The target is a UBN2_2 domain-containing protein from Pentapetalae, a large group of flowering plants, and the sequence used here may be a single domain of it. The site of interest is a mostly helical surface that mixes hydrophobic, polar and charged side chains.

Target sequence: MDIDYAIRKDEPPNITASSTLDAIDLYEKWERPNRLSVMFIKTKISASIHGSVDKHTKVKDLLKAIDEKLASSDKALASTLIMQFSSIRLTEIKGVRDHIMRMGDIAAQLKDLKVTISDTFLAHYILCTLPHQYDPFKLYYNTHKDKWSINELMTMCV

Starting minibinder, 66 residues long: DASERFPLGFRSRLEAAASSPDEEEIEREFRKFVEEIGGPELPLFSDPEFVENALEIIRSFRRLMN

Predicted starting complex, target first:
């Protein structure tokens, strides 16, 4: 039995008293993989998603509902990460290593959501979040043409 | 505190860019933002490479939100 058949094929016409043997065979060829796939997927999704998608009896509809739920969650997470990225500042001269790591972690999470922040932009932005005691490093960076990676930024600031 | 020294609006500019149909307006607004975060101590953000990197952030965020 081809378990993914109902993912690739739409539900055939419903069976009636006038249905041919071929029509009955076609429906059964779809219906069993559909039922098994729905049961399997429902056992694998988290409880927080399950309640919002539990009503779906067709695997195509179930998968679409899961994708829409996950996409909505991704948008909320991305908005939260952007808010954090835009609001984080280092207020004291110490702790710059942890600060750079935190900003880098947020950028990596955004990259996983397909929101890409390049290393060179990230290095620039982090420099703008540092307190005034780091102004000599900002000037040094400004007077050199080289673009820093996050690792290079870490080396220069730590 | 330091939030006054950085433009409020990186998030707001990204969200506005995600909803705007006018890419030239989006580029113009984000170029202003990049220049603002640099301040007088970091006037280097006139580099076209940094502008293009910033625009790619907008484009990728716009793709996610749409």
């Amino acid at each position: 039995m081809d378990i993914d058949y109902a993912i690739r094929k739409d539900e055939p016409p419903n069976i009636t008293a006038s249905s041919t043997l071929d029509a009955i065979d076609l429906y059964e060829k779809w219906e069993r993989p559909n039922r098994l796939s729905v049961m399997f997927i429902k056992t694998k999704i988290s409880a927080s998603i399950h309640g919002s998608v539990d009503k779906h009896t067709k695997v195509k509809d179930l998968l679409k509902a899961i994708d829409e739920k996950l996409a909505s969650s991704d948008k909320a997470l991305a908005s939260t990460l952007i808010m954090q990225f835009s609001s984080i500042r280092l207020t004291e001269i110490k702790g710059v290593r942890d600060h750079i790591m935190r900003m880098g972690d947020i950028a990596a999470q955004l990259k996983d959501l397909k929101v890409t922040i390049s290393d060179t932009f990230l290095a620039h932005y982090i420099l703008c979040t540092l307190p005034h005691q780091y102004d000599p490093f900002k000037l040094y960076y400004n007077t050199h043409k080289d673009k820093w990676s996050i690792n290079e930024l870490m080396t220069m600031c730590v | 505190d330091a939030s006054e020294r950085f433009p409020l609006g990186f998030r707001s500019r990204l969200e506005a860019a995600a909803s705007s149909p006018d890419e030239e307006e989006i580029e113009r607004e984000f170029r202003k933002f990049v220049e603002e975060i640099g301040g007088p101590e970091l006037p280097l953000f006139s580099d076209p490479e940094f502008v293009e990197n910033a625009l790619e952030i907008i484009r990728s965020f716009r793709r996610l939100m749409n």

Every structure and binding outcome here is predicted by computer, not measured. Each variant is built on and compared with the current lead, the best design so far. At first that is the starting design, which cannot be placed on the target with confidence.

## Variant 1: positions 44 and 65

The likely effect of L44->T/M65->N is that predicted binding gets weaker. Both changes trade a hydrophobic binder residue for a polar one, in a loop and in helix 3 respectively. Neither design docks reliably, so contacts cannot explain the difference. The starting design stays.

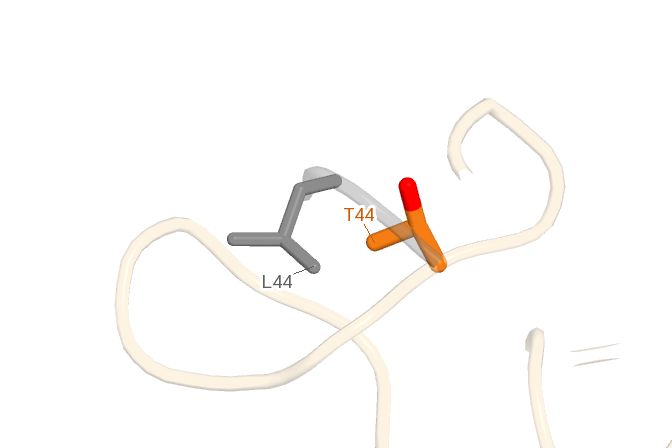
L44->T, old side chain gray and new one orange, with no target residue (blue in close-ups) near enough to draw. Here and below, any dashes link polar atoms that lie close in one sampled model; the discussion ignores those that don't recur across predictions.

## Variant 2: positions 42, 44 and 53

As a result of L42->H/L44->T/N53->D, affinity is predicted to fall. Two loop leucines become polar, and helix 3 gains a negative charge. There is still no dependable interface to interpret, and the changes are dropped.

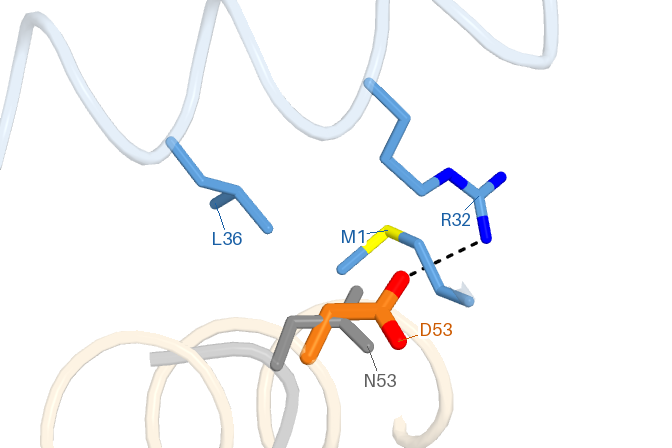
N53->D, with target M1, R32 and L36.

## Variant 3: positions 15 and 50

For E15->D/F50->A, the computed effect on binding is unfavorable. An acidic side chain in helix 1 gets shorter, and helix 3 loses an aromatic ring. With the binder's placement still uncertain, the cause is unknown, and the starting design remains the current lead.

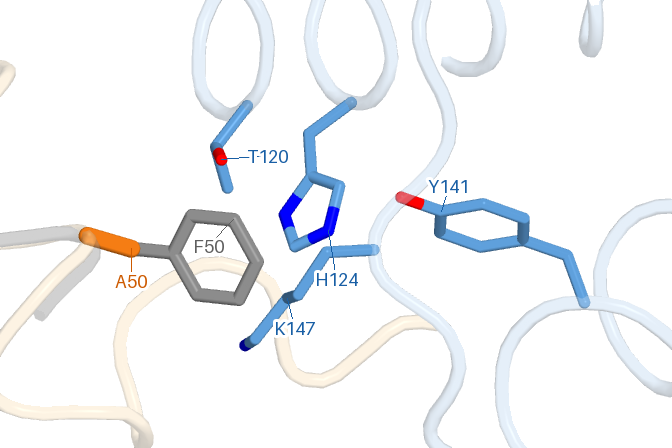
F50->A, with target T120, H124, Y141 and K147.

## Variant 4: positions 6, 7 and 53

It seems from the prediction that F6->M/P7->V/N53->D binds far more strongly than the current lead. A well-defined complex appears. In helix 1, M6 and V7 both rest against target Y125 and C128, while D53 in helix 3 hydrogen bonds to target S118.

Methionine and valine suit an aromatic ring and a cysteine, and removing proline may also steady the helix. N53->D did not rescue variant 2, which hints that the helix 1 changes matter, but none is isolated. All three carry forward.

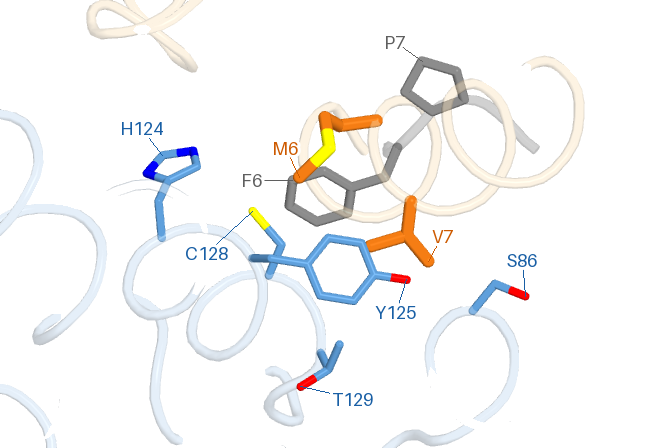
F6->M/P7->V, with target S86, H124, Y125, C128 and T129.

## Variant 5: positions 41, 60 and 61

The affinity of E41->D/S60->R/F61->N is estimated to be far lower than that of the current lead. Before the changes, the backbone of loop residue E41 hydrogen bonds to target N142. In helix 3, S60 touches target V115 and bonds to the backbone of target T116, while F61 covers target A78, I82 and V115.

Afterward, the binder no longer docks reliably. Asparagine is plausibly a poor substitute for a ring on that hydrophobic patch, and arginine may crowd the space serine occupies. The variant is discarded.

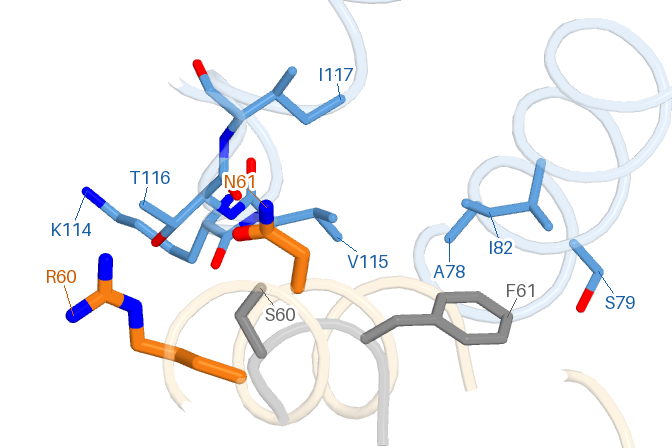
S60->R/F61->N, with target residues including A78, I82, V115 and T116.

## Variant 6: positions 15 and 61

Predicted binding with E15->R/F61->Y improves. In helix 1, E15 only grazes target M83, whereas R15 lies against it, probably helped by its longer side chain. The ring at binder position 61 keeps target I82 but exchanges target A78 and V115 for S79 and M83, a partly polar setting that could suit tyrosine.

Elsewhere, binder E4, V7 and F10 pick up target R89, T129 and S86 respectively. M6 leaves target Y125 and C128, and F10 leaves target F121. Either change could drive the gain, and both join the current lead.

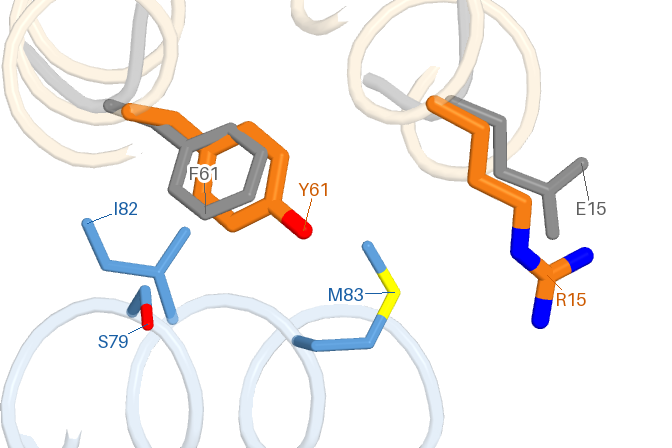
E15->R/F61->Y, with target S79, I82 and M83.

## Variant 7: positions 3, 44 and 53

The likely effect of S3->L/L44->T/D53->N is much weaker modelled binding. In helix 1, L3 keeps serine's contact with target C128 and also reaches target K138. In the loop, L44 nestles among target H124, Y141 and N142, while T44 loses the tyrosine and hydrogen bonds to the others. N53 preserves aspartate's contacts with target S118 and F121.

These contacts do not explain so large a drop. Bulk at position 3 or the lost charge at 53 may contribute. Nothing is kept.

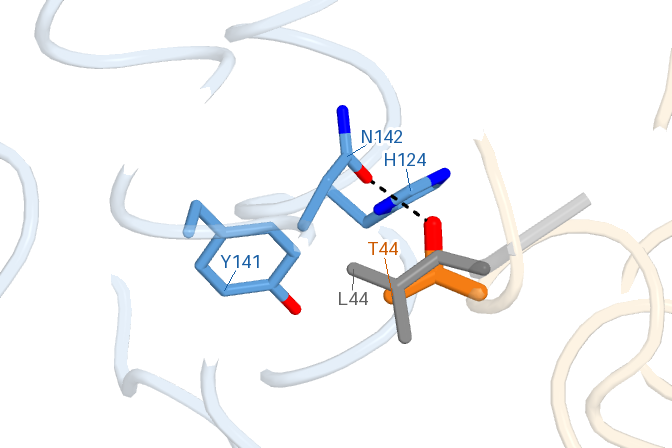
L44->T, with target H124, Y141 and N142.

## Variant 8: positions 3, 10 and 44

With S3->A/F10->M/L44->V, affinity is expected to be lost. A3 still touches target C128. Further along helix 1, M10 retains target Y125 but gives up phenylalanine's contact with target S86, and the shorter V44 reaches only target H124. Thinner packing is a reasonable explanation, though no single change can be blamed. The current lead stands.

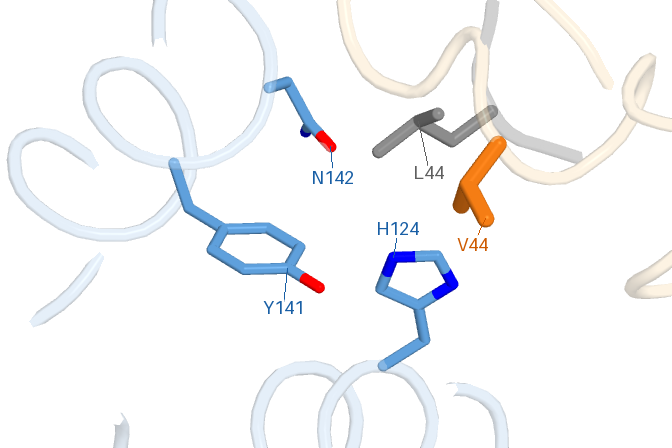
L44->V, with target H124, Y141 and N142.

## Variant 9: positions 11, 14 and 43

The predicted effect of R11->T/L14->N/P43->H is strongly unfavorable for binding. In the current lead, helix 1 sets R11 against target S86 and S87 and L14 against target I82, while loop residue P43 meets target N142. None of the replacements keeps a lasting contact.

The binder shifts, and E4 loses its salt bridge to target R89. New contacts along helix 3 apparently cannot make up for the losses, and the changes are set aside.

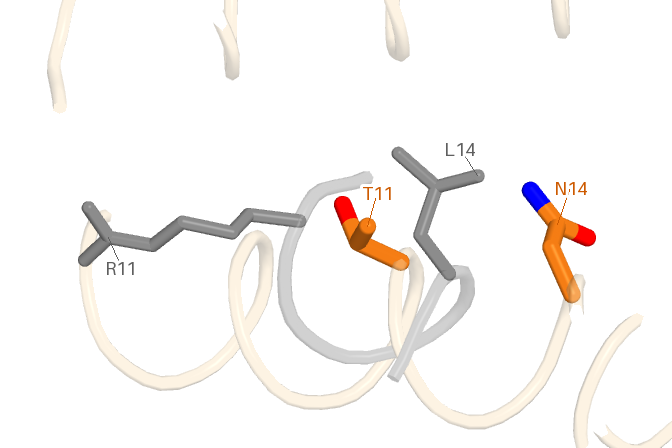
R11->T/L14->N, with no target residue near enough to draw.

## Variant 10: positions 15, 44 and 66

In the model, R15->M/L44->S/N66->I seems to bind about as strongly as the current lead. M15 still leans on target M83, suggesting that a long nonpolar stretch matters more there than positive charge. S44 trades leucine's packing for a hydrogen bond to target H124. The binder's last residue bonds to target K75 through its backbone, which isoleucine can also do. With no clear gain, the current lead is retained.

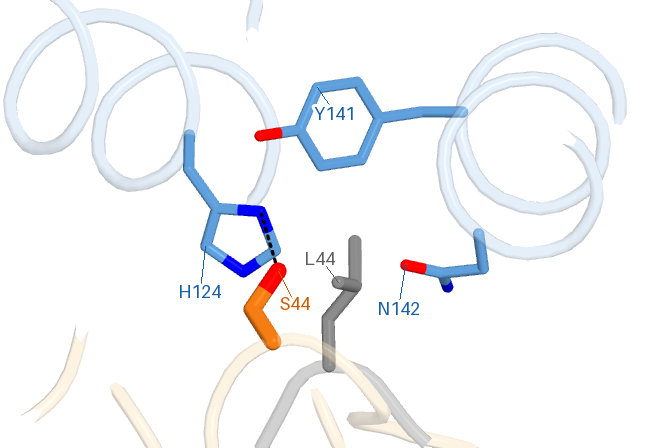
L44->S, with target H124, Y141 and N142.

## Variant 11: positions 3, 45 and 65

The estimated affinity of S3->R/F45->L/M65->T is far below that of the current lead. R3 keeps target C128 and forms a salt bridge with target D135, but it also sits beside the like charge of target K138. In the loop, L45 loses the hold F45 has on target H124 and C128. T65 engages target K75, where M65 only brushes target S79.

Helix 1 also sheds contacts with target M83, S87 and T129. Repulsion and lost packing may outweigh the new salt bridge, and the variant is dropped.

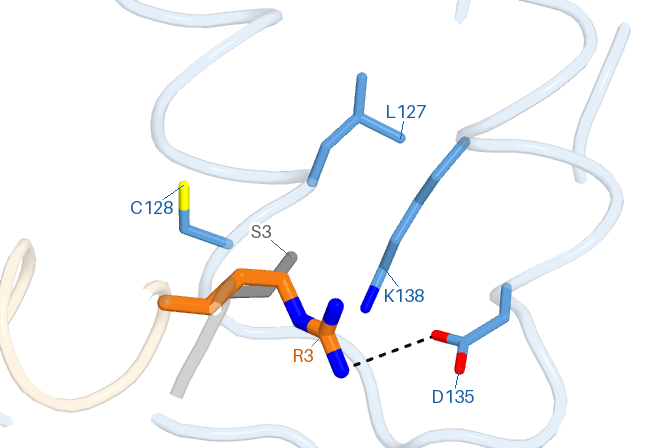
S3->R, with target L127, C128, D135 and K138.

## Variant 12: positions 3, 44 and 61

Computed binding with S3->D/L44->T/Y61->F worsens. D3 adds a salt bridge to target K138, while T44 hydrogen bonds to target H124 but lets go of target Y141 and N142. F61 gains target A78 and V115 and loses target M83.

Although some contacts appear elsewhere, V7 parts from target R89 and T129, and F10 from target S86. A less well seated helix 1 might explain the result, but the contacts are mixed. The current lead is unchanged.

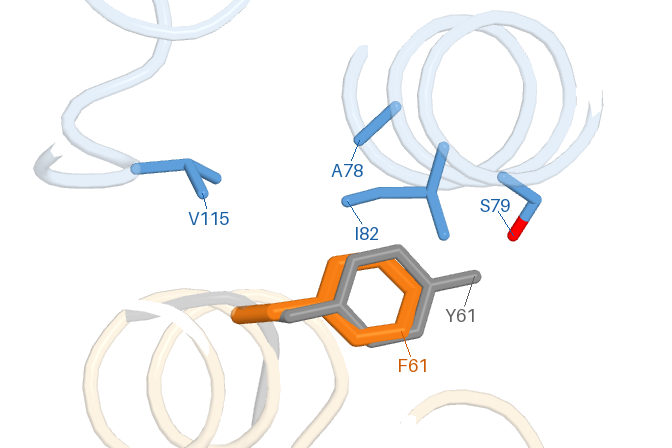
Y61->F, with target A78, S79, I82 and V115.

## Variant 13: positions 43, 45 and 61

P43->Q/F45->Q/Y61->W is expected to make binding much weaker. Q43 loses proline's contact with target N142, and Q45 only skims target H124 and C128, where phenylalanine sits firmly. W61 keeps target I82 but swaps target S79 and M83 for V115. The salt bridge from E4 to target R89 also breaks.

Flexible, polar glutamines probably replace the loop's rings poorly, and tryptophan's bulk may add to the cost. None is carried forward.

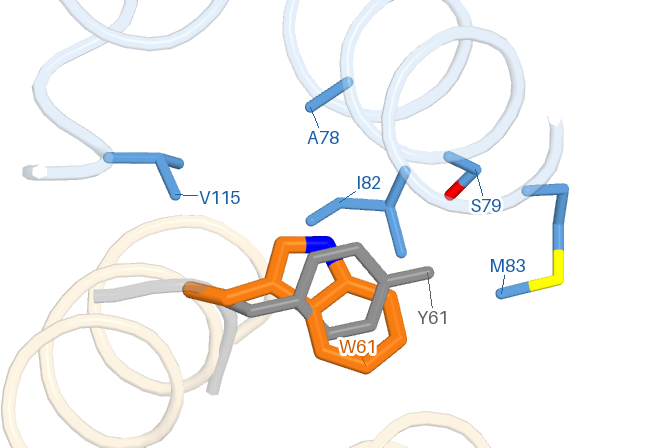
Y61->W, with target A78, S79, I82, M83 and V115.

## Variant 14: positions 14 and 50

As a result of L14->W/F50->V, predicted affinity declines. W14 reaches beyond target I82 to target F85 and L110, while V50 keeps target H124 but loses phenylalanine's contact with target F121.

The binder moves, making some new contacts but separating E4 from target R89 and V7 from target T129. Fitting the larger ring, or losing the one at 50, may cost more than the added contacts return. The current lead stays.

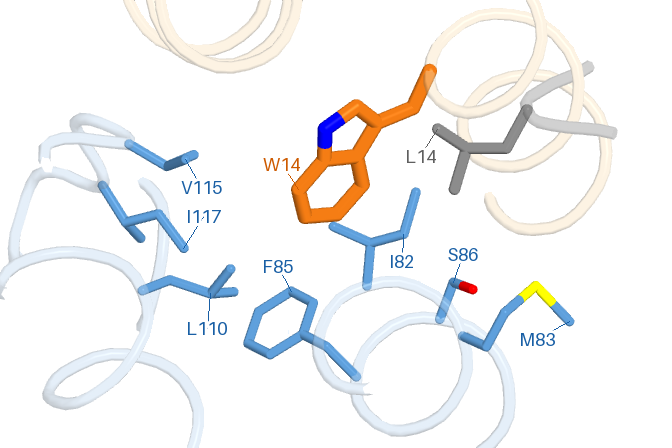
L14->W, with target residues including I82, F85 and L110.

## Variant 15: positions 42 and 44

For L42->N/L44->T, the modelled effect on binding is neutral. Loop position 42 hardly meets target N142 before or after. T44 stays against target H124 and Y141 and hydrogen bonds to target N142, while contacts elsewhere are both gained and lost.

This partly polar patch appears to accept threonine, which suggests that the accompanying changes drive the losses in variants 7 and 12. The variant is not adopted.

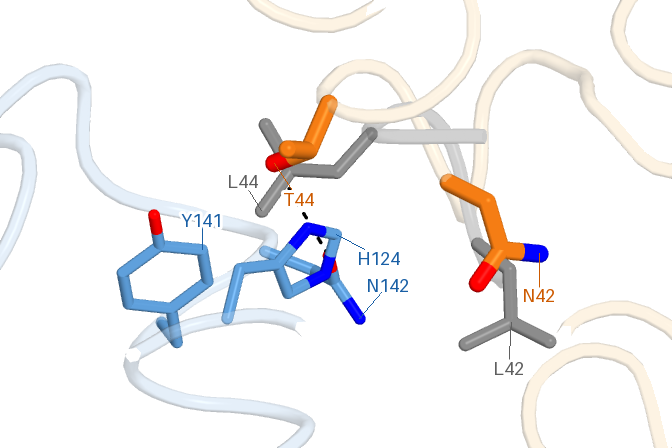
L42->N/L44->T, with target H124, Y141 and N142.

## Variant 16: positions 14 and 15

It appears from the prediction that L14->N/R15->L binds far less strongly than the current lead. L14 and R15 cover target I82 and M83, but the variant has no trustworthy placement at all. L14->N also features in the large loss of variant 9, so a polar amide probably suits target I82 poorly, although that change is never tested alone. Both changes are discarded.

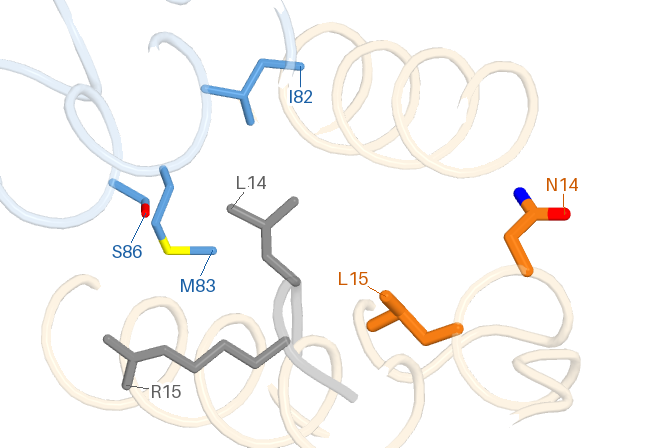
L14->N/R15->L, with target I82, M83 and S86.

## What the predictions favor

The best design overall is variant 6, which carries F6->M/P7->V/E15->R/N53->D/F61->Y and is predicted to bind far more strongly than the start.

Final sequence: DASERMVLGFRSRLRAAASSPDEEEIEREFRKFVEEIGGPELPLFSDPEFVEDALEIIRSYRRLMN

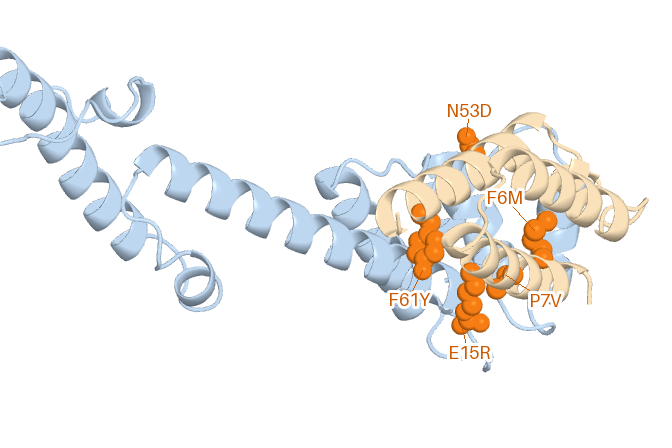
The whole final complex, target pale blue and binder pale orange, with side chains that differ from the start as orange spheres.

The predictions favor a hydrophobic center built from two binder helices and a loop. V7 and F10 cover target Y125, L14 and Y61 share target I82, and F50, A54 and I57 gather around target F121. In the loop, P43 meets target N142, and F45 meets target H124 and C128. Acidic residues supply polar links: E4 to target R89, D47 and E49 to target K147, and D53 to target S118.

Because the changes come in groups, preferences at single positions are inferences. They point to valine at binder position 7, a medium hydrophobic residue at 14, a long arginine or methionine at 15, and aromatic rings at 10, 45, 50 and 61, with tyrosine favored at 61. Position 44 appears to tolerate small hydrogen-bonding residues. The predictions argue against polar amides at 14, 43, 45 and 61, tryptophan at 14 or 61, and replacing the small serine at 3, even for a new salt bridge.